# A nanobody against a bacterial transcriptional regulator with CBS domains

The target was a bacterial transcriptional regulator with C-terminal CBS domains, and the sequence shown may be only one domain of it.

Target sequence: MKITLPALKIALSTNIKRLRKEQGISQEKLALKADIDRSYMSEVERCLANPSIEALLKIGNALEVTPCELLQLGKKRS

Starting nanobody: QVQLQESGGGLVQPGGSLRLSCAASGSIREILIMGWYRQDPGKGRELVALIYFDGTTEYAGSVKGRFTISRDNAKNTVYLEMSSLKPEDTAVYYCNAVADLDDYVTEEFWGQGTQVTVSS

Every structure and every outcome described here was computed; none of it was measured in an experiment.

## Proline in place of Asp103, glycine in place of Val105

We began in CDR3 of the nanobody, counting residues sequentially along the chain. The first step put proline in place of Asp103 and glycine in place of Val105, and predicted binding was reduced. In the starting design, Asp103 formed a salt bridge with the target's Arg20, and its backbone hydrogen-bonded to the same residue. Val105 made only slight contact with the target's Lys17. The variant could not be placed with confidence, so its new contacts are unknown. Proline carries no acid, so loss of the charge pairing with Arg20 probably contributed, though the two mutations were never separated. The starting design remained the running best.

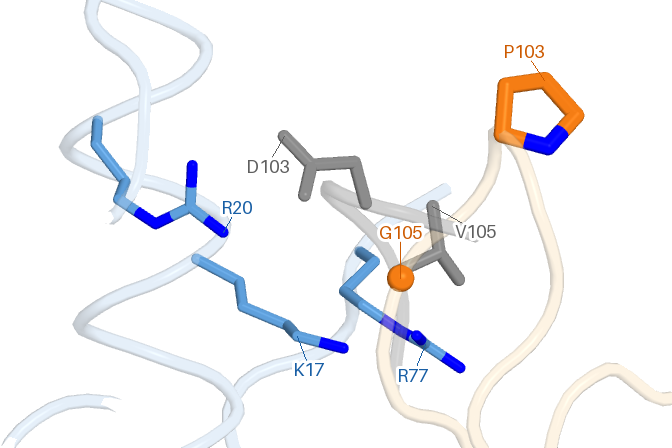
Proline in place of Asp103 and glycine in place of Val105, laid onto the earlier design's pose, with the old side chains gray, the new ones orange, and the target's Lys17, Arg20 and Arg77 blue. These views use one predicted model apiece and draw its polar contacts as dashes; the description keeps to bonds found in a majority of the models.

## Lysine in place of Leu32, tryptophan in place of Leu50

Next came lysine in place of Leu32, in CDR1, together with tryptophan in place of Leu50, in CDR2. This variant ranked lower than the running best. Leu32 had rested against the target's Arg46, and Leu50 against its Pro6. No reliable placement came out for the pair. Lysine would bring a positive charge towards an arginine, which is a plausible source of trouble, but the much larger tryptophan may share the blame. Neither mutation was kept.

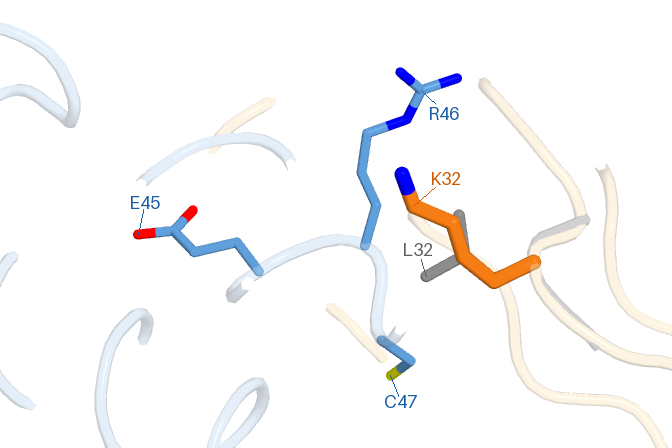
Lysine in place of Leu32, laid onto the earlier design's pose, with the target's Glu45, Arg46 and Cys47.

## Glutamine in place of Glu107

This step made a single change near the end of CDR3, glutamine in place of Glu107, and predicted binding was essentially unchanged. Glu107 had no lasting contact with the target, and the glutamine only grazed the target's Arg77. With so little at stake at this position, swapping a charged side chain for a neutral one of similar size probably had little to disturb. The mutation was not carried forward.

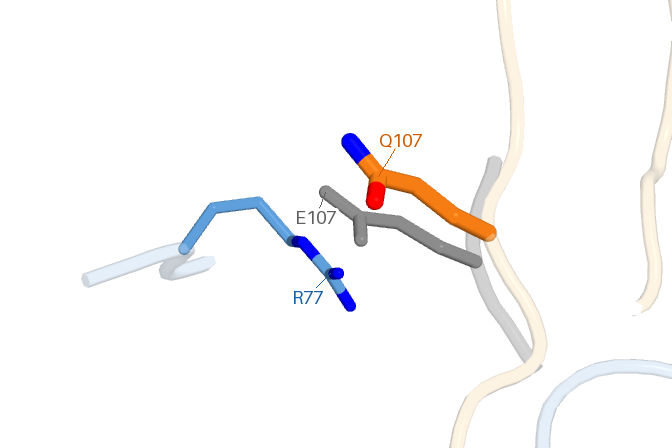
Glutamine in place of Glu107, with the target's Arg77.

## Isoleucine in place of Phe53, phenylalanine in place of Tyr104

Here isoleucine went in place of Phe53, in CDR2, and phenylalanine in place of Tyr104, in CDR3. The predicted effect was positive, and both mutations entered the running best. Phe53 had touched the target's Arg46 and Leu48 only lightly, whereas Ile53 settled firmly against Leu48. Tyr104 had lain against the target's Arg20 and Lys21, with its side chain hydrogen-bonded to the backbone of Ile25. Phenylalanine kept the first contact and gave up the hydrogen bond. The better greasy contact at Leu48 may have outweighed that loss, but the pair was tested only together.

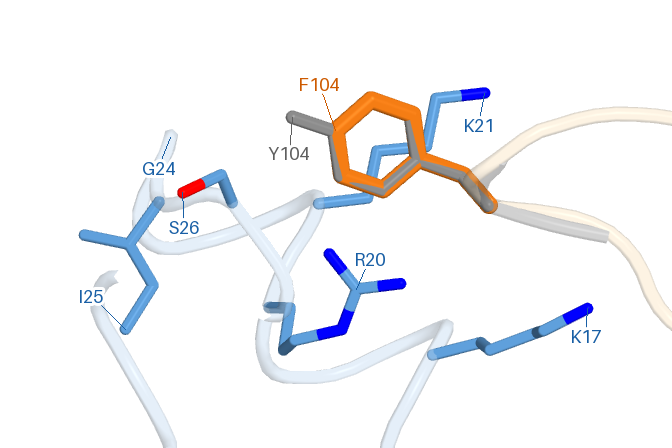
Phenylalanine in place of Tyr104, with the target's Lys17, Arg20, Lys21, Gly24, Ile25 and Ser26.

## Glutamine in place of Glu58, tyrosine in place of Asp100

With the new running best in hand, glutamine replaced Glu58 in CDR2 and tyrosine replaced Asp100 in CDR3. Predicted affinity fell sharply. Glu58 had sat against the target's Pro6, while Asp100 had formed a salt bridge with its Lys17. The variant's pose was too uncertain to read. Tyrosine is bulky and lacks the negative charge that had faced Lys17, so the change at position 100 is a reasonable suspect, though not a proven one. The running best stayed as it was.

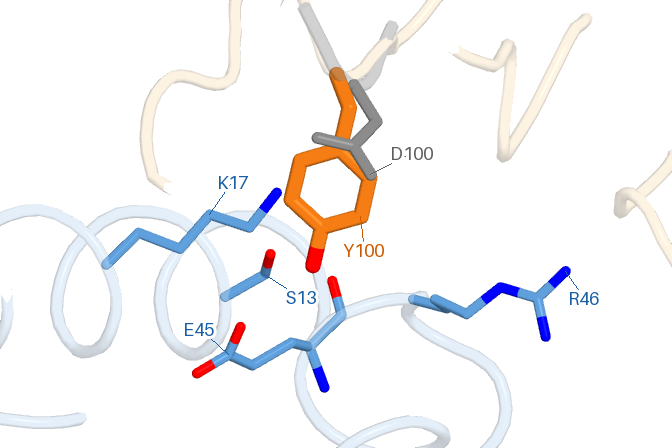
Tyrosine in place of Asp100, laid onto the earlier design's pose, with the target's Ser13, Lys17, Glu45 and Arg46.

## Phenylalanine in place of Leu50, leucine in place of Asp100

The same CDR3 position came up again, now with leucine in place of Asp100 and phenylalanine in place of Leu50. The pair was predicted to be strongly damaging. Before the change, Leu50 lay against the target's Pro6 and Asp100 was paired with Lys17; afterwards, no dependable interface could be described. Leucine cannot form a salt bridge, which may explain part of the drop, while the effect of the larger ring at position 50 stayed unresolved. Both mutations were dropped.

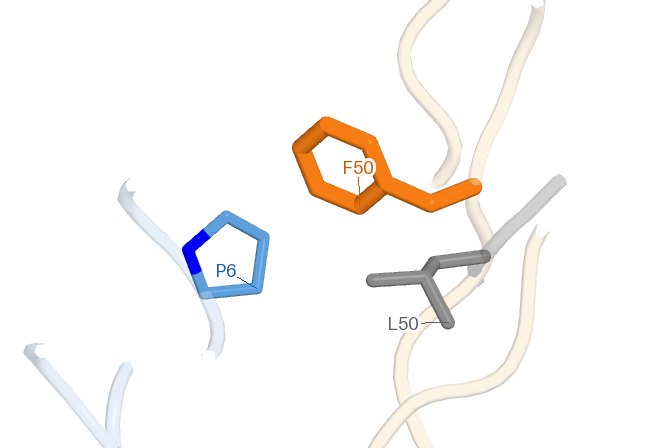
Phenylalanine in place of Leu50, with the target's Pro6.

## Isoleucine in place of Leu32, threonine in place of Asp103

This step returned to two earlier positions, with isoleucine in place of Leu32 and threonine in place of Asp103. Predicted binding was greatly reduced. In the running best, Leu32 rested on the target's Arg46, and the backbone of Asp103 hydrogen-bonded to Arg20. The model gave no trustworthy pose for the variant. Threonine removed an acid from the neighbourhood of an arginine, which may have hurt. Isoleucine is as greasy as leucine, so polarity does not account for any effect at position 32. The running best was unchanged.

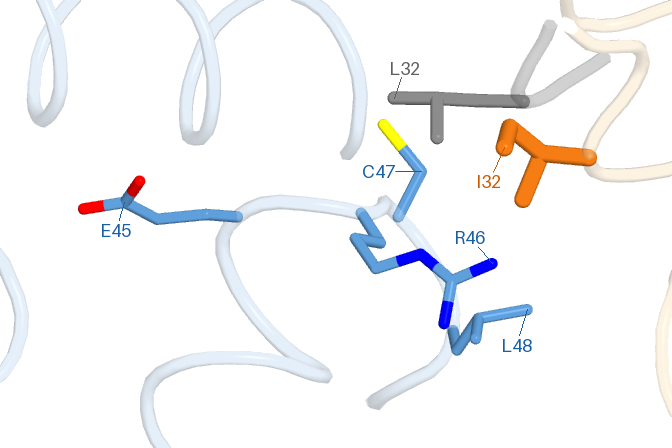
Isoleucine in place of Leu32, with the target's Glu45, Arg46, Cys47 and Leu48.

## Serine in place of Asp100

Now position 100 was changed on its own, with serine in place of Asp100. The variant ranked far lower, and this time a single mutation accounted for the whole drop. Asp100 had formed a salt bridge with the target's Lys17. Serine is small and polar but uncharged, so it could not keep that pairing, and the loss of charge is the likeliest reason in the design as it then stood. The pose itself was not confident enough to show what serine did instead. Asp100 stayed.

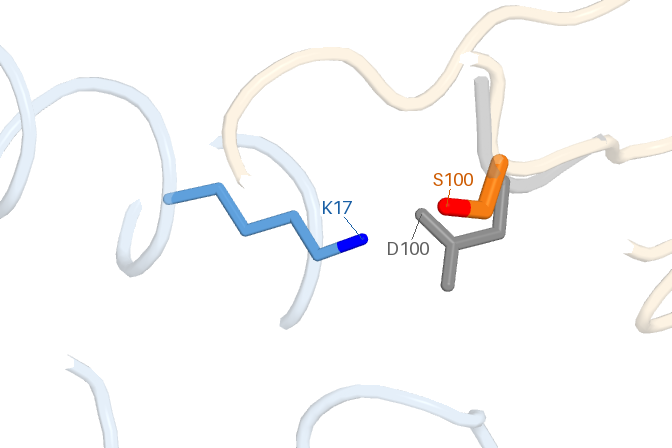
Serine in place of Asp100, laid onto the earlier design's pose, with the target's Lys17.

## Phenylalanine in place of Leu50, threonine in place of Phe104

Phenylalanine in place of Leu50 appeared again, this time beside threonine in place of Phe104. Predicted affinity fell. Leu50 had been in contact with the target's Pro6, and Phe104 had covered Arg20 and Lys21. No interface could be assigned with confidence to the variant. Threonine is smaller and has no aromatic ring, so it probably covered those two basic side chains less well, but the change at position 50 could also have contributed. Neither was adopted.

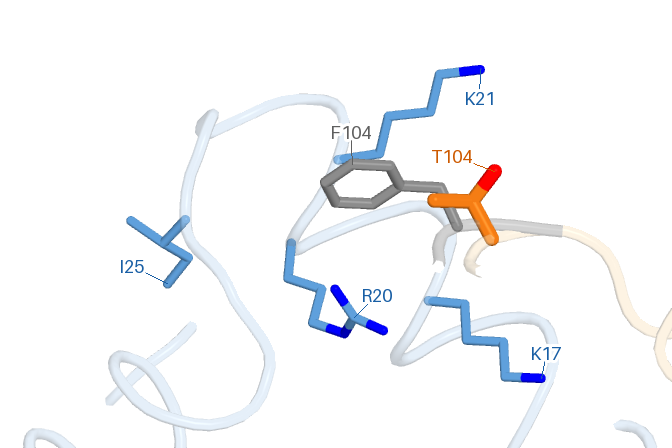
Threonine in place of Phe104, with the target's Lys17, Arg20, Lys21 and Ile25.

## Glutamate in place of Asp100, valine in place of Phe104

The next pair, both in CDR3, was glutamate in place of Asp100 and valine in place of Phe104. It ranked lower than the running best. Asp100 was still in its salt bridge with the target's Lys17, and Phe104 still lay over Arg20 and Lys21. The variant's placement was again unclear. Glutamate keeps the negative charge but is longer, so charge alone was not enough to rescue this pair. Valine's loss of the aromatic ring may have mattered as well. The running best carried on unaltered.

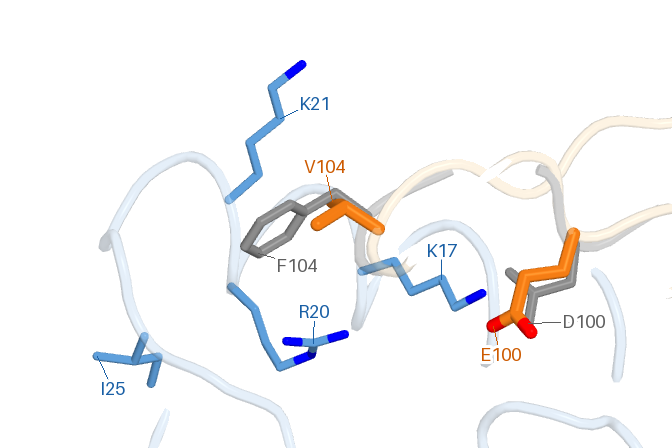
Valine in place of Phe104 and glutamate in place of Asp100, laid onto the earlier design's pose, with the target's Lys17, Arg20, Lys21 and Ile25.

## Glutamate in place of Asp103, threonine in place of Val105

Then glutamate took the place of Asp103 and threonine the place of Val105. Predicted binding improved, and both mutations were carried forward. The backbone of residue 103 kept its hydrogen bond to the target's Arg20, and the glutamate side chain added a salt bridge with that same arginine. Thr105 had no lasting contact, where Val105 had only brushed Lys17. The binder's Arg29 was also no longer crowding Lys17, a residue of the same charge. The longer acid at position 103 is the most visible reason for the gain, though threonine's share was not isolated.

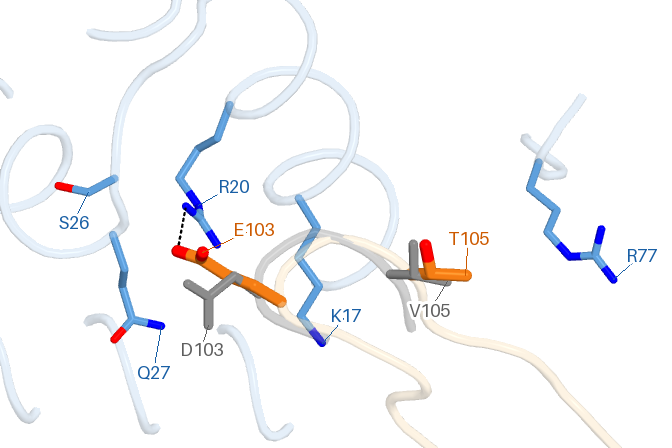
Glutamate in place of Asp103 and threonine in place of Val105, with the target's Lys17, Arg20, Ser26, Gln27 and Arg77.

## Alanine in place of Val98

A single mutation followed at the start of CDR3, alanine in place of Val98. It was predicted to be advantageous and joined the running best. Both side chains rested on the target's Ile10, so the direct contact survived the trim. The differences lay elsewhere: the binder's Thr106 gained a hydrogen bond and close contact with the target's Ser13, while Tyr52 lost its contact with Cys47 and Arg29 came back near Lys17. The smaller side chain may have let CDR3 settle better, but that is an inference.

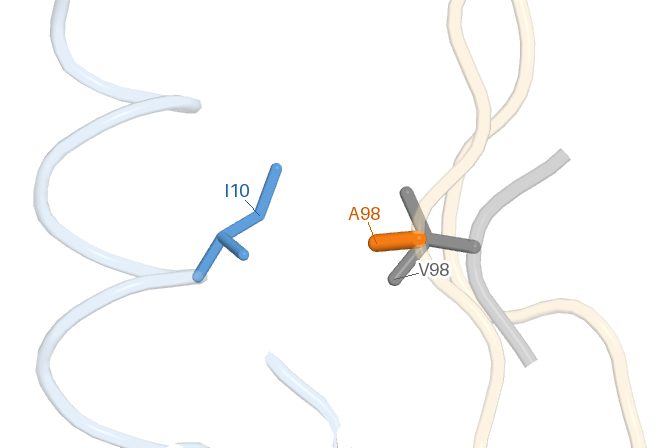
Alanine in place of Val98, with the target's Ile10.

## Isoleucine in place of Thr57, serine in place of Asp100

Serine in place of Asp100 was tried once more, now with isoleucine in place of Thr57 in CDR2. Predicted affinity rose, and both mutations were kept. Ser100 replaced the salt bridge to the target's Lys17 with a hydrogen bond. Neither Thr57 nor Ile57 had a steady target contact. Elsewhere, Tyr52 gained contact with Leu48, Arg29 moved away from Lys17, and Glu58 lost its contact with Pro6.

The same serine had been strongly unfavorable by itself. Since then, positions 98, 103 and 105 had changed, and Ile57 arrived alongside it. The surroundings evidently mattered, but the contacts don't show which change made serine acceptable.

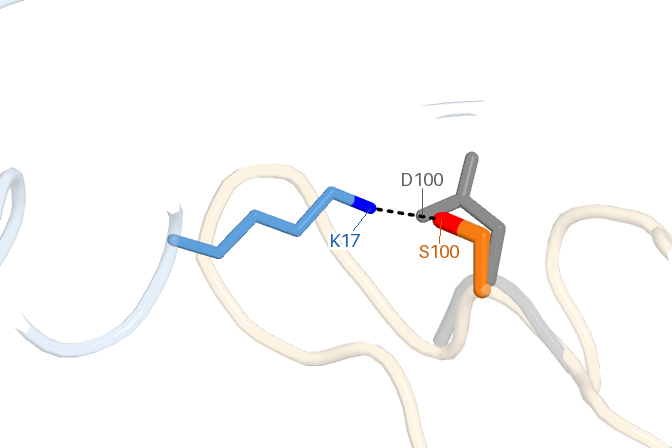
Serine in place of Asp100, with the target's Lys17.

## Serine in place of Glu30, arginine in place of Ile33

Two CDR1 mutations came next, serine in place of Glu30 and arginine in place of Ile33. The predicted effect was strongly negative. Glu30 had formed a salt bridge with the target's Arg46, and Ser30 made no steady contact. Ile33 had lain against Ile10 and Cys47; Arg33 kept only Ile10.

The whole binder also shifted. Leu32 left Arg46 for Ile10 and Cys47, Leu50 lost Pro6 while Tyr52 gained it, and the hydrogen bond from Tyr37 to Thr4 disappeared. Losing an acid opposite an arginine and placing a charge in a greasy patch both look costly, but their shares can't be divided. The running best was retained.

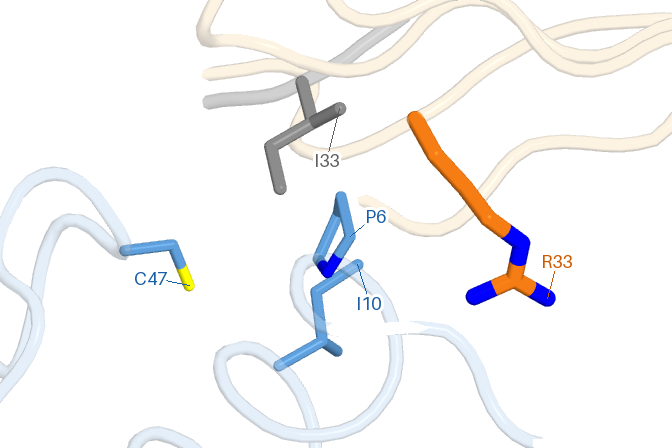
Arginine in place of Ile33, with the target's Pro6, Ile10 and Cys47.

## Threonine in place of Ser100

Position 100 was then tested alone, with threonine in place of Ser100, and predicted binding was reduced. Both residues hydrogen-bonded to the target's Lys17, so the listed contacts don't explain the drop. Threonine is slightly larger, and a tight fit there is possible but unproven. Serine stayed.

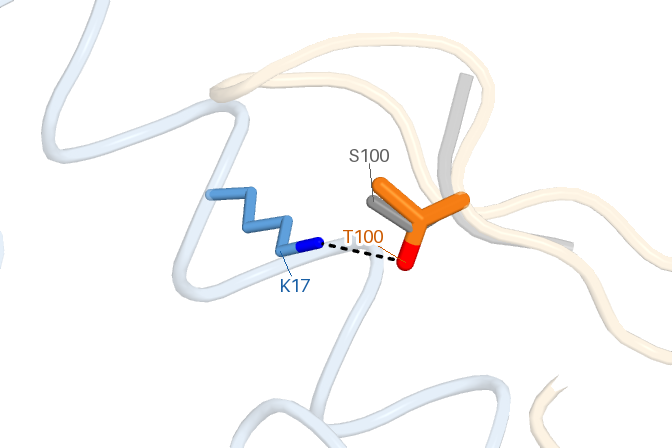
Threonine in place of Ser100, with the target's Lys17.

## Phenylalanine in place of Tyr52, glutamine in place of Ser100

The last step paired phenylalanine in place of Tyr52, in CDR2, with glutamine in place of Ser100. It ranked far lower. Tyr52 had lain against the target's Leu48, and Ser100 had hydrogen-bonded to Lys17. The variant had no reliable pose. Glutamine is considerably larger than serine, which may have been a problem, while the tyrosine's hydroxyl had no recorded hydrogen bond whose loss would explain the result. Neither mutation was kept.

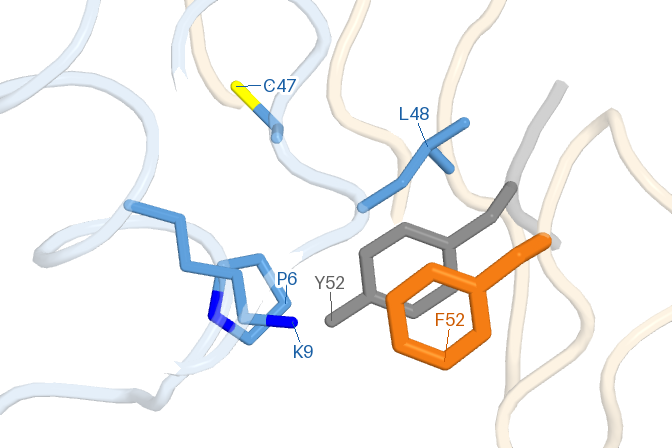
Phenylalanine in place of Tyr52, with the target's Pro6, Lys9, Cys47 and Leu48.

## The design that remained

The overall best was therefore the version reached when Ile57 and Ser100 came in. It also carried Ile53, Ala98, Glu103, Phe104 and Thr105, and it ranked far above the starting design, with a confidently predicted interface.

Final nanobody: QVQLQESGGGLVQPGGSLRLSCAASGSIREILIMGWYRQDPGKGRELVALIYIDGTIEYAGSVKGRFTISRDNAKNTVYLEMSSLKPEDTAVYYCNAAASLDEFTTEEFWGQGTQVTVSS

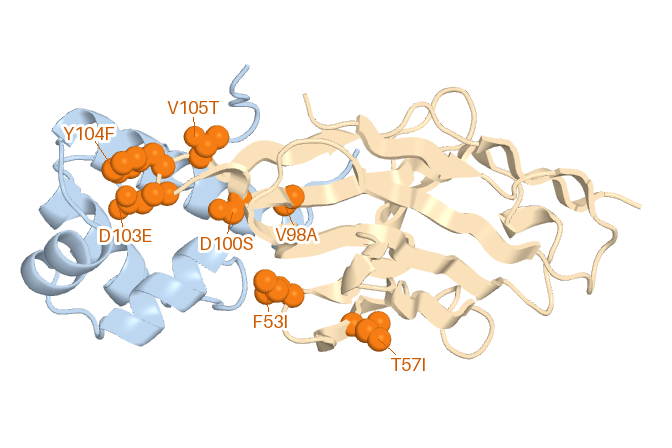
The whole final complex, with the target pale blue, the binder pale orange, and the side chains that differ from the start shown as orange spheres.

## What this target wants from a binder

The predictions favor a binder that matches two features of this surface: a set of basic side chains, and greasy patches beside them.

For the basic side chains, they favor acids at two binder positions. Glu30 pairs with the target's Arg46, and Glu103 pairs with Arg20. At 103, proline and threonine appeared only in losing pairs, and glutamate in a winning one. Position 104 seems to want an aromatic ring over Arg20 and Lys21: phenylalanine was kept, while threonine and valine each sat in a losing pair.

For the greasy patches, the predictions favor Ile33 against Ile10 and Cys47, Leu50 against Pro6, and Tyr52 and Ile53 against Leu48. Larger rings at 50 never appeared in a successful variant, though never alone either. Leu32, beside Arg46, is best left as it is, since both lysine and isoleucine there came in losing pairs. At 98, a small alanine against Ile10 was favored in a clean single test.

Position 100, facing Lys17, depends on its surroundings. Aspartate suited the early design and serine the later one, where threonine alone was unfavorable. Bulky replacements there appeared only in losing pairs. Thr106 was never varied, but its predicted contacts with Ser13, Thr14 and Lys17 argue for leaving it alone. Position 107 looks tolerant.

What to avoid, then, is added positive charge in CDR1, loss of the acids facing Arg20 and Arg46, and extra bulk at position 100. Where mutations were tested only in pairs, these remain leanings, not rules.